Interviewer: The target is the 16S rRNA methyltransferase RsmD from Erysipelothrix: MRVVAGRFGSRPIKTLKGDTTRPTTDKVRAAIFNRIGPFFNEGAMLDVFGGSGAMAIESISRGIERAVVFEKDVRAFSVIQDNIKTFGLESRIQLKKGDSMKLLETVSGSFEFVFLDPPYRYAQTLKIIKLIIKRDLVVDGGLIICETDKNYDLPDEIDGYSLDCVKDYGISKVRYYKKDK

The starting design, a 64-residue minibinder, is: MDVFDRLYRYMMRKGGPHANQARNFARYRDDRRKLFKLVRNALDFFRREDPEVGRLMEELLAEQ

Modelled complex:
Amino acid sequence: MRVVAGRFGSRPIKTLKGDTTRPTTDKVRAAIFNRIGPFFNEGAMLDVFGGSGAMAIESISRGIERAVVFEKDVRAFSVIQDNIKTFGLESRIQLKKGDSMKLLETVSGSFEFVFLDPPYRYAQTLKIIKLIIKRDLVVDGGLIICETDKNYDLPDEIDGYSLDCVKDYGISKVRYYKKDK
Amino acid sequence: MDVFDRLYRYMMRKGGPHANQARNFARYRDDRRKLFKLVRNALDFFRREDPEVGRLMEELLAEQ
């Protein structure tokens, strides 16, 4: 796995080995940023299921100022922490250990985009999205970006947000939700 | 036509990520410091995609 573009482009990102939840591929990550950027001047992002920290690191590489990352799994958390140190991003990425539902209740700030790539067959993805909306975590004009397996079903409309775009990548699907006007 | 307008028109004509980035540049047209910061951040990526875009970005940055 590698940073795709920006000031850290081509640099390797450490990942957990094994057959657990498949992380977002470099190709899918590139496609997401091609749509929402490709490059930024300012803003913050939230990564609700951190994994390797790749979305946050890519965001910073492309000009986002700050990121908040949640990760529950001890081993994944350590990998993210190592990546943050390797890239020198301790002052830009706030890494929080814990359950995403609990952390969403108390997280502060407003984000240009909130990214979710929940583990395979995570049962509460819709509840997570509803909580992000309830907490008003997304700036005006911002996005909730949700990657799931292609067969996972989610509504087109969620609590005043509507599906802006859906992109299929074979085994996964990325949904972009935007606040209704 | 100034350098920014030439860059913008060229990128909009190419479409896709180029058009998306051009719209983002335009948000900062009246803030030269922020515009140039964003152009510098994007330069290596777009120069590799199309040397003409890179040349126009470098021409814009040279106007400081």

Where do they meet?

Designer: Binder helices 2 and 3 lie against target N34 to E42, where a helix gives way to a loop. All structures and binding outcomes here are computed predictions rather than measured results. Each variant mutates the template, our best binder so far.

Interviewer: In helix 2, binder N24 hydrogen-bonds to the backbone of target F39. What does N24->Q do?

Designer: It is expected to enhance affinity and becomes the template. Q24 loses that bond and only grazes target I36, G37, F39 and F40, so the contacts don't explain the gain.

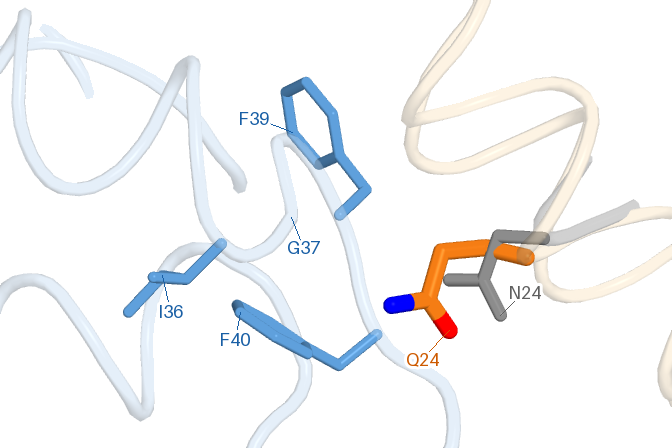
N24->Q beside target I36, G37, F39 and F40, with the old side chain gray, the new one orange and the target blue. The close-ups each come from a single predicted structure, whose polar contacts are dashed; a bond that most other predictions lack is treated as absent in the text.

Interviewer: Next is P17->K/Q21->E/R27->E/F46->L. P17 rests on target N34, and R27 brushes target E42. Q21 and F46 cover target P38 and F39, with Q21 also bonding to the F39 backbone.

Designer: A large predicted loss, with no reliable docking. The new glutamates may suit this partly acidic site poorly, but no mutation can be singled out.

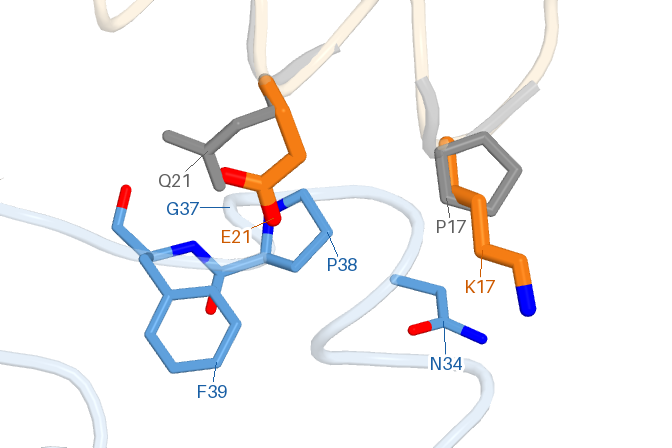
Q21->E and P17->K overlaid on the template's pose, near target N34, G37, P38 and F39.

Interviewer: And A42->V, in helix 3, where the alanine sits against target F39?

Designer: The modelled interaction gets much weaker. Valine still touches F39, but binder F45 leaves target A5, and binder F46 leaves target P38. Extra bulk probably pushes the helix out of place.

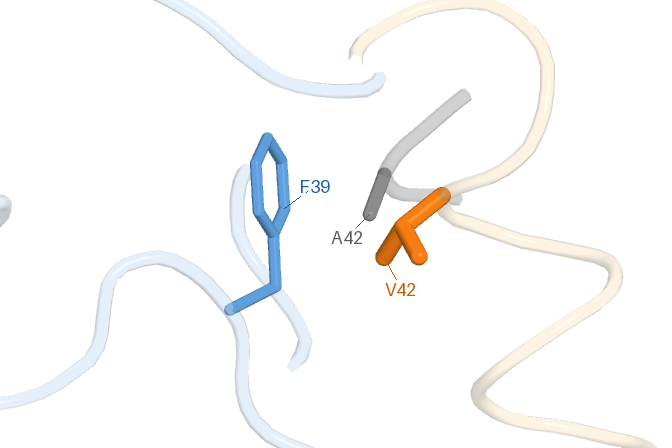
A42->V beside target F39.

Interviewer: What about Q21->L, at the glutamine touching target P38 and F39?

Designer: It badly underperforms in silico. Leucine keeps the packing but cannot hydrogen-bond to the F39 backbone. Binder Q24 picks up such a bond, while binder Y28 loses target N41 and E42. Glutamine's amide likely helps position the helix.

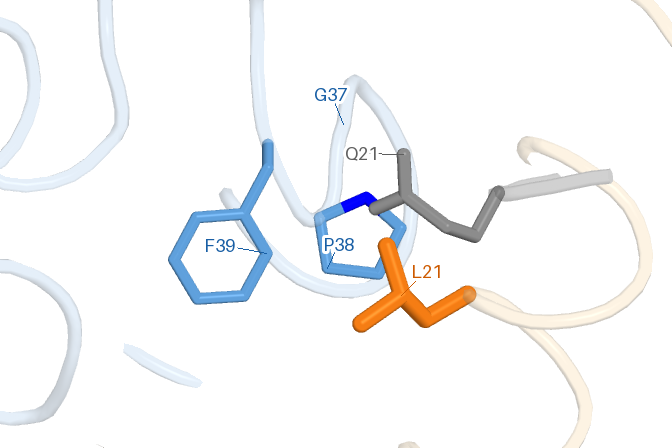
Q21->L with target G37, P38 and F39.

Interviewer: The binder's own N41 only skims target F39 and F40 in the template. How does N41->L fare?

Designer: It is predicted to be helpful and is carried forward. Leucine packs against target F39 and R62, plausibly because a nonpolar side chain suits the aromatic ring and the arginine's hydrocarbon stem.

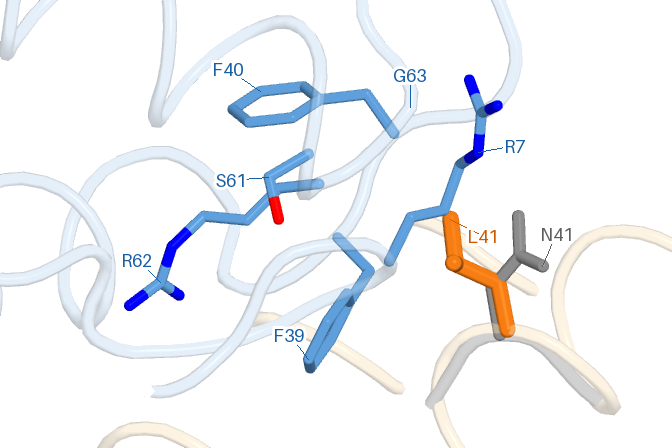
N41->L near target F39, F40 and R62.

Interviewer: Then Q21->V/K34->Q/L35->H/L41->I. Q21 and L41 make the contacts just described. K34 bonds through backbone to target N41 and salt-bridges target E42, and L35 grazes target N41.

Designer: This is expected to reduce affinity sharply. V21 and I41 keep their packing, Q34 bonds to target N41, and H35 makes no lasting contact. Losing Q21's hydrogen bond and K34's salt bridge may both matter.

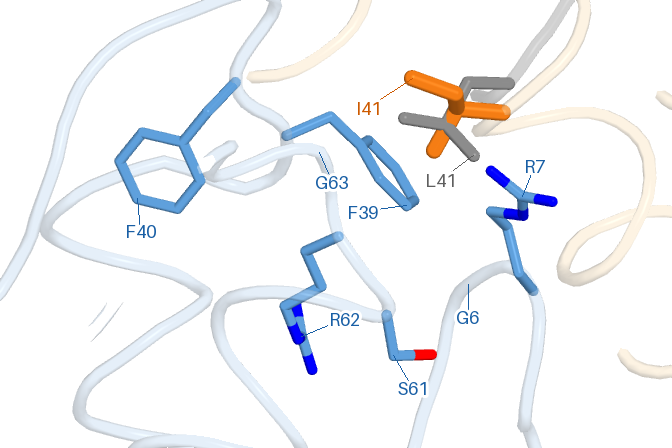
L41->I near target F39, F40 and R62.

Interviewer: How about Q21->E/Q24->Y/L41->I/F46->S? The original residues all lie around target F39, Q24 only loosely.

Designer: A steep predicted loss, with no dependable pose. Removing Q21's hydrogen-bond donor and F46's ring could undermine the grip on that loop, though their effects aren't separated.

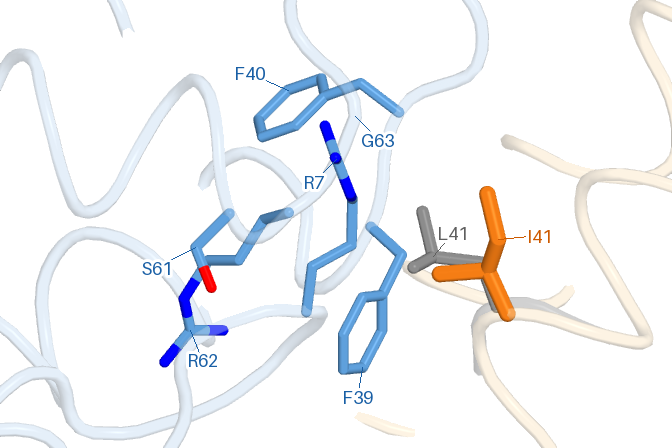
L41->I placed on the template's pose, near target F39, F40 and R62.

Interviewer: Q64->E changes the binder's last residue, which has no stable target contact.

Designer: It is predicted to be harmless, and the template stays. Glutamate makes no lasting contact either.

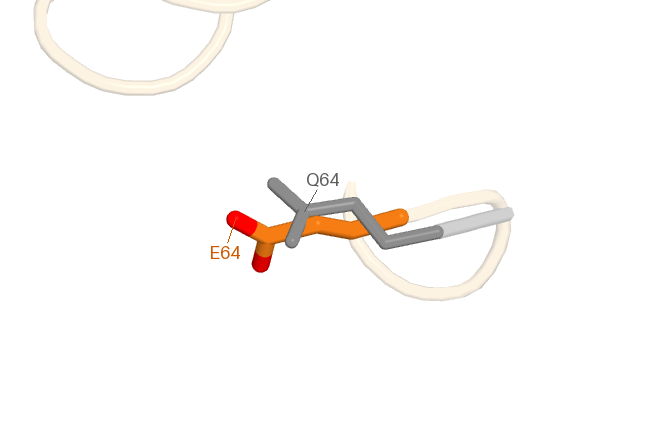
Q64->E, with no target residue close enough to show.

Interviewer: What happens with A42->W, at the alanine facing target F39?

Designer: The modelled interaction weakens greatly. Tryptophan reaches target G6, F39 and R62 and bonds to the F40 backbone, but binder L38 and L41 both lose F39. It seems to win contacts by displacing its neighbors.

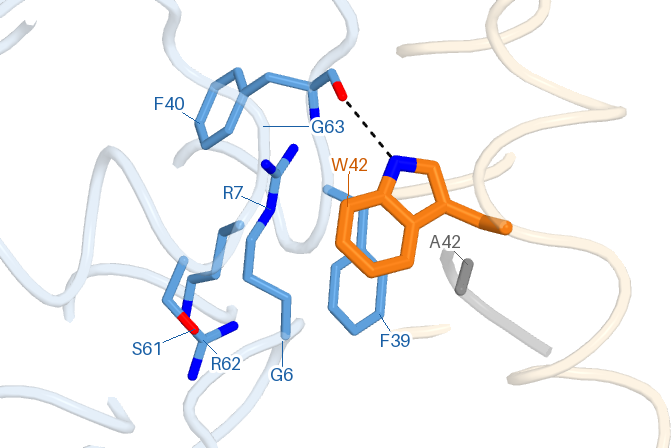
A42->W among target G6, F39, F40 and R62.

Interviewer: And V53->A, at a helix 4 valine that doesn't engage the target?

Designer: Essentially no predicted change, so it isn't kept. Alanine also stays off the interface.

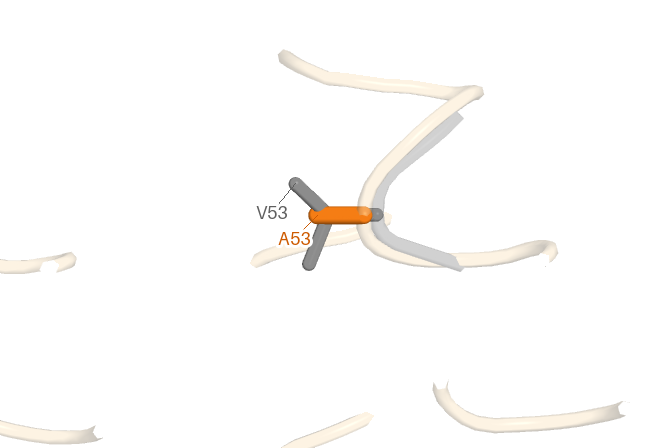
V53->A, with no target residue within drawing range.

Interviewer: Binder F45 lies against target A5 and F39. What does F45->Y bring?

Designer: It performs like the template in silico and is left out. The ring keeps both contacts and adds a hydrogen bond to target N34, which perhaps only repays the hydroxyl's lost bonds to water.

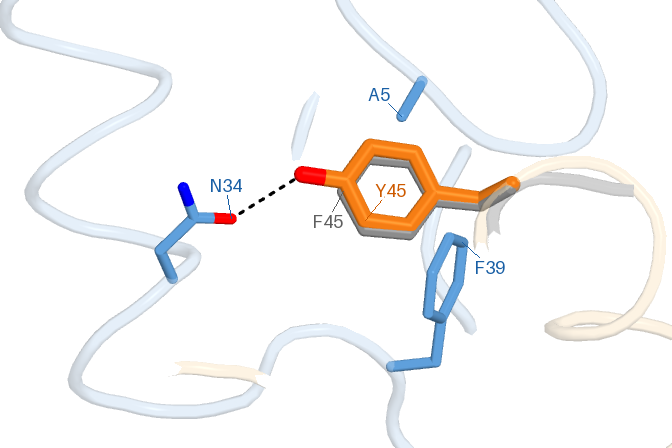
F45->Y with target A5, N34 and F39.

Interviewer: What about P17->F, where proline rests on target N34?

Designer: Predicted affinity holds level, so proline stays. Phenylalanine touches target N34 and P38, suggesting room for bulk but little reward.

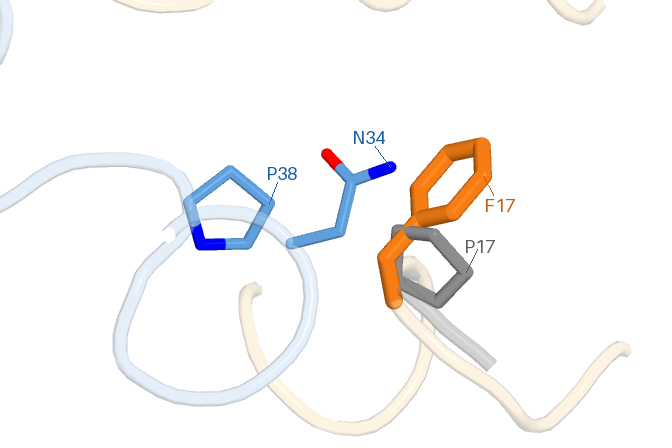
P17->F beside target N34 and P38.

Interviewer: Now P17->G/N20->T/Q24->Y/K34->H. P17 touches target N34, and N20 bonds to the target backbone at N34 and R35. Q24 skims the loop, while K34 holds target N41 and E42.

Designer: The set is predicted to be very harmful. Y24 bonds to the target I36 backbone and packs against G37 and F40. However, G17 hardly makes contact, T20 loses target N34, H34 loses the salt bridge, and binder F46 leaves target F39. These losses probably outweigh the additions.

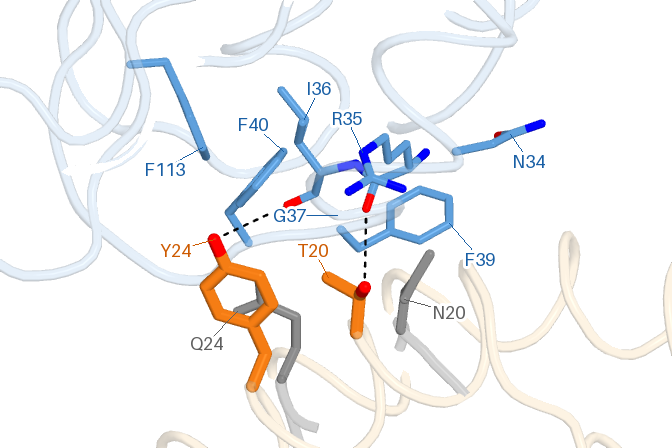
Q24->Y and N20->T along target N34, R35, I36, G37, F39 and F40.

Interviewer: And F46->R alone, replacing the ring on target P38 and F39?

Designer: A large predicted loss, and the binder finds no convincing placement. That nonpolar patch likely needs the ring, which a flexible, charged chain replaces poorly.

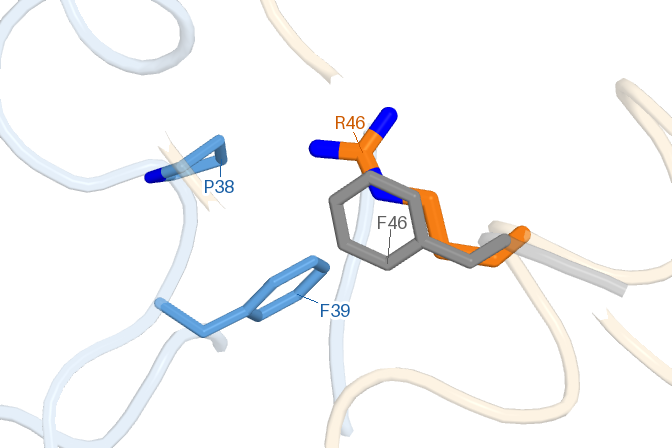
F46->R superimposed on the template's pose, beside target P38 and F39.

Interviewer: Binder K37 just brushes target N41. Does K37->R matter?

Designer: It is predicted to be neutral and isn't adopted. Arginine hydrogen-bonds to target N41, without apparent benefit.

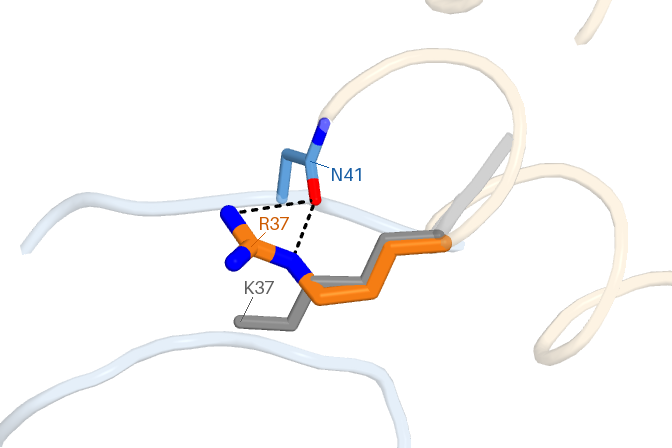
K37->R beside target N41.

Interviewer: L60->F alters a helix 4 leucine without lasting target contacts.

Designer: The modelled interaction is about unchanged, and the template stands. The ring doesn't engage the target either.

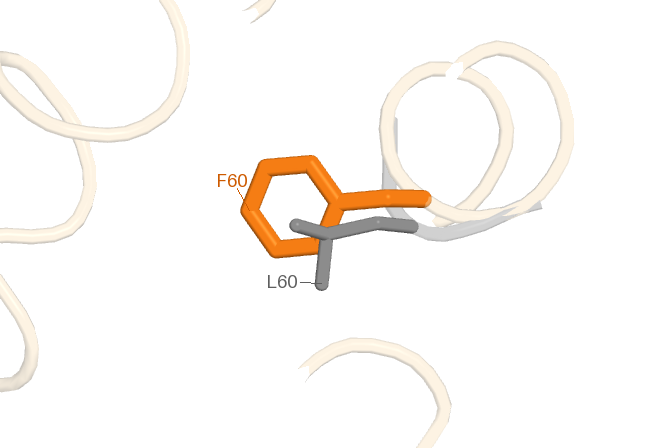
L60->F, with no target residue near enough to appear.

Interviewer: Consider P17->M/Q24->R/L41->I/Q64->E. P17 touches target N34, Q24 grazes the loop, L41 meets target F39 and R62, and Q64 is free.

Designer: It outperforms the template in silico and replaces it. M17 covers target N34 and P38, I41 meets target F39 and N41, and E64 stays free. R24 bonds to the target I36 backbone, packs against G37 and F40, and salt-bridges target E112, as binder R27 now does too. That charge pairing may help, but the credit belongs to the set.

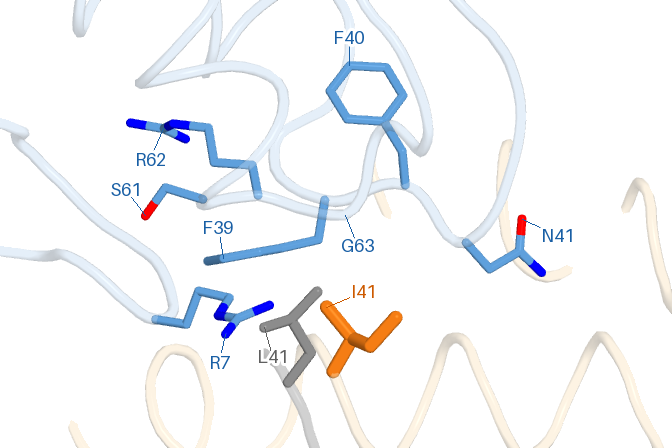
L41->I near target F39, F40, N41 and R62.

Interviewer: What about A42->K, again at the alanine against target F39?

Designer: It is expected to reduce affinity drastically, leaving no trustworthy pose. Like valine and tryptophan, lysine probably needs more room than exists, and it brings charge to a nonpolar spot.

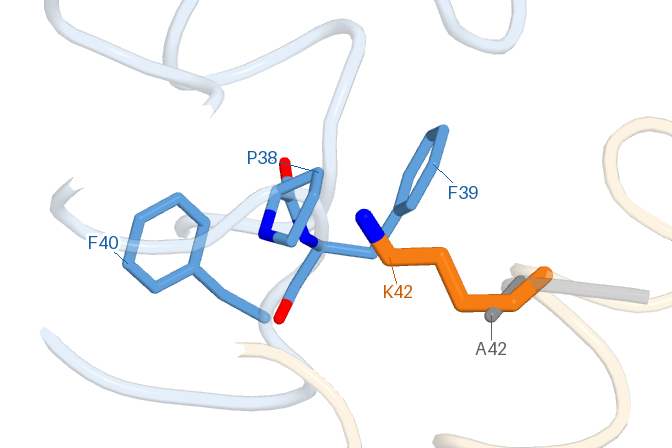
A42->K overlaid on the template's pose, near target P38, F39 and F40.

Interviewer: Which design comes out best?

Designer: The one carrying P17->M/N24->R/N41->I/Q64->E relative to the start. It shows a large predicted gain and a confidently modelled interface: MDVFDRLYRYMMRKGGMHANQARRFARYRDDRRKLFKLVRIALDFFRREDPEVGRLMEELLAEE

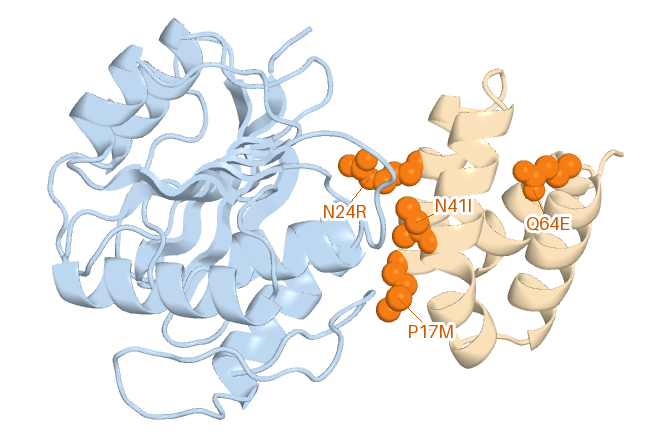
The final complex, with the target pale blue, the binder pale orange and side chains that differ from the start as orange spheres.

Interviewer: So what does this target want?

Designer: The predictions favor a close nonpolar fit around target P38 and F39, built from binder L38, leucine or isoleucine at 41, a small alanine at 42, and aromatic rings at 45 and 46. Binder Q21 and N20 supply amides for the target backbone, while binder Y28 holds target N41 and E42.

Positive side chains surround that core in the best model: binder R24 and R27 pair with target E112, binder K34 with target E42, and binder K37 with target E65, although these pairings aren't tested separately. Binder position 17 accepts larger nonpolar residues, and the changes at 53, 60 and 64 make little difference. The predictions argue against enlarging binder A42, removing Q21's amide or replacing F46's ring with a charge.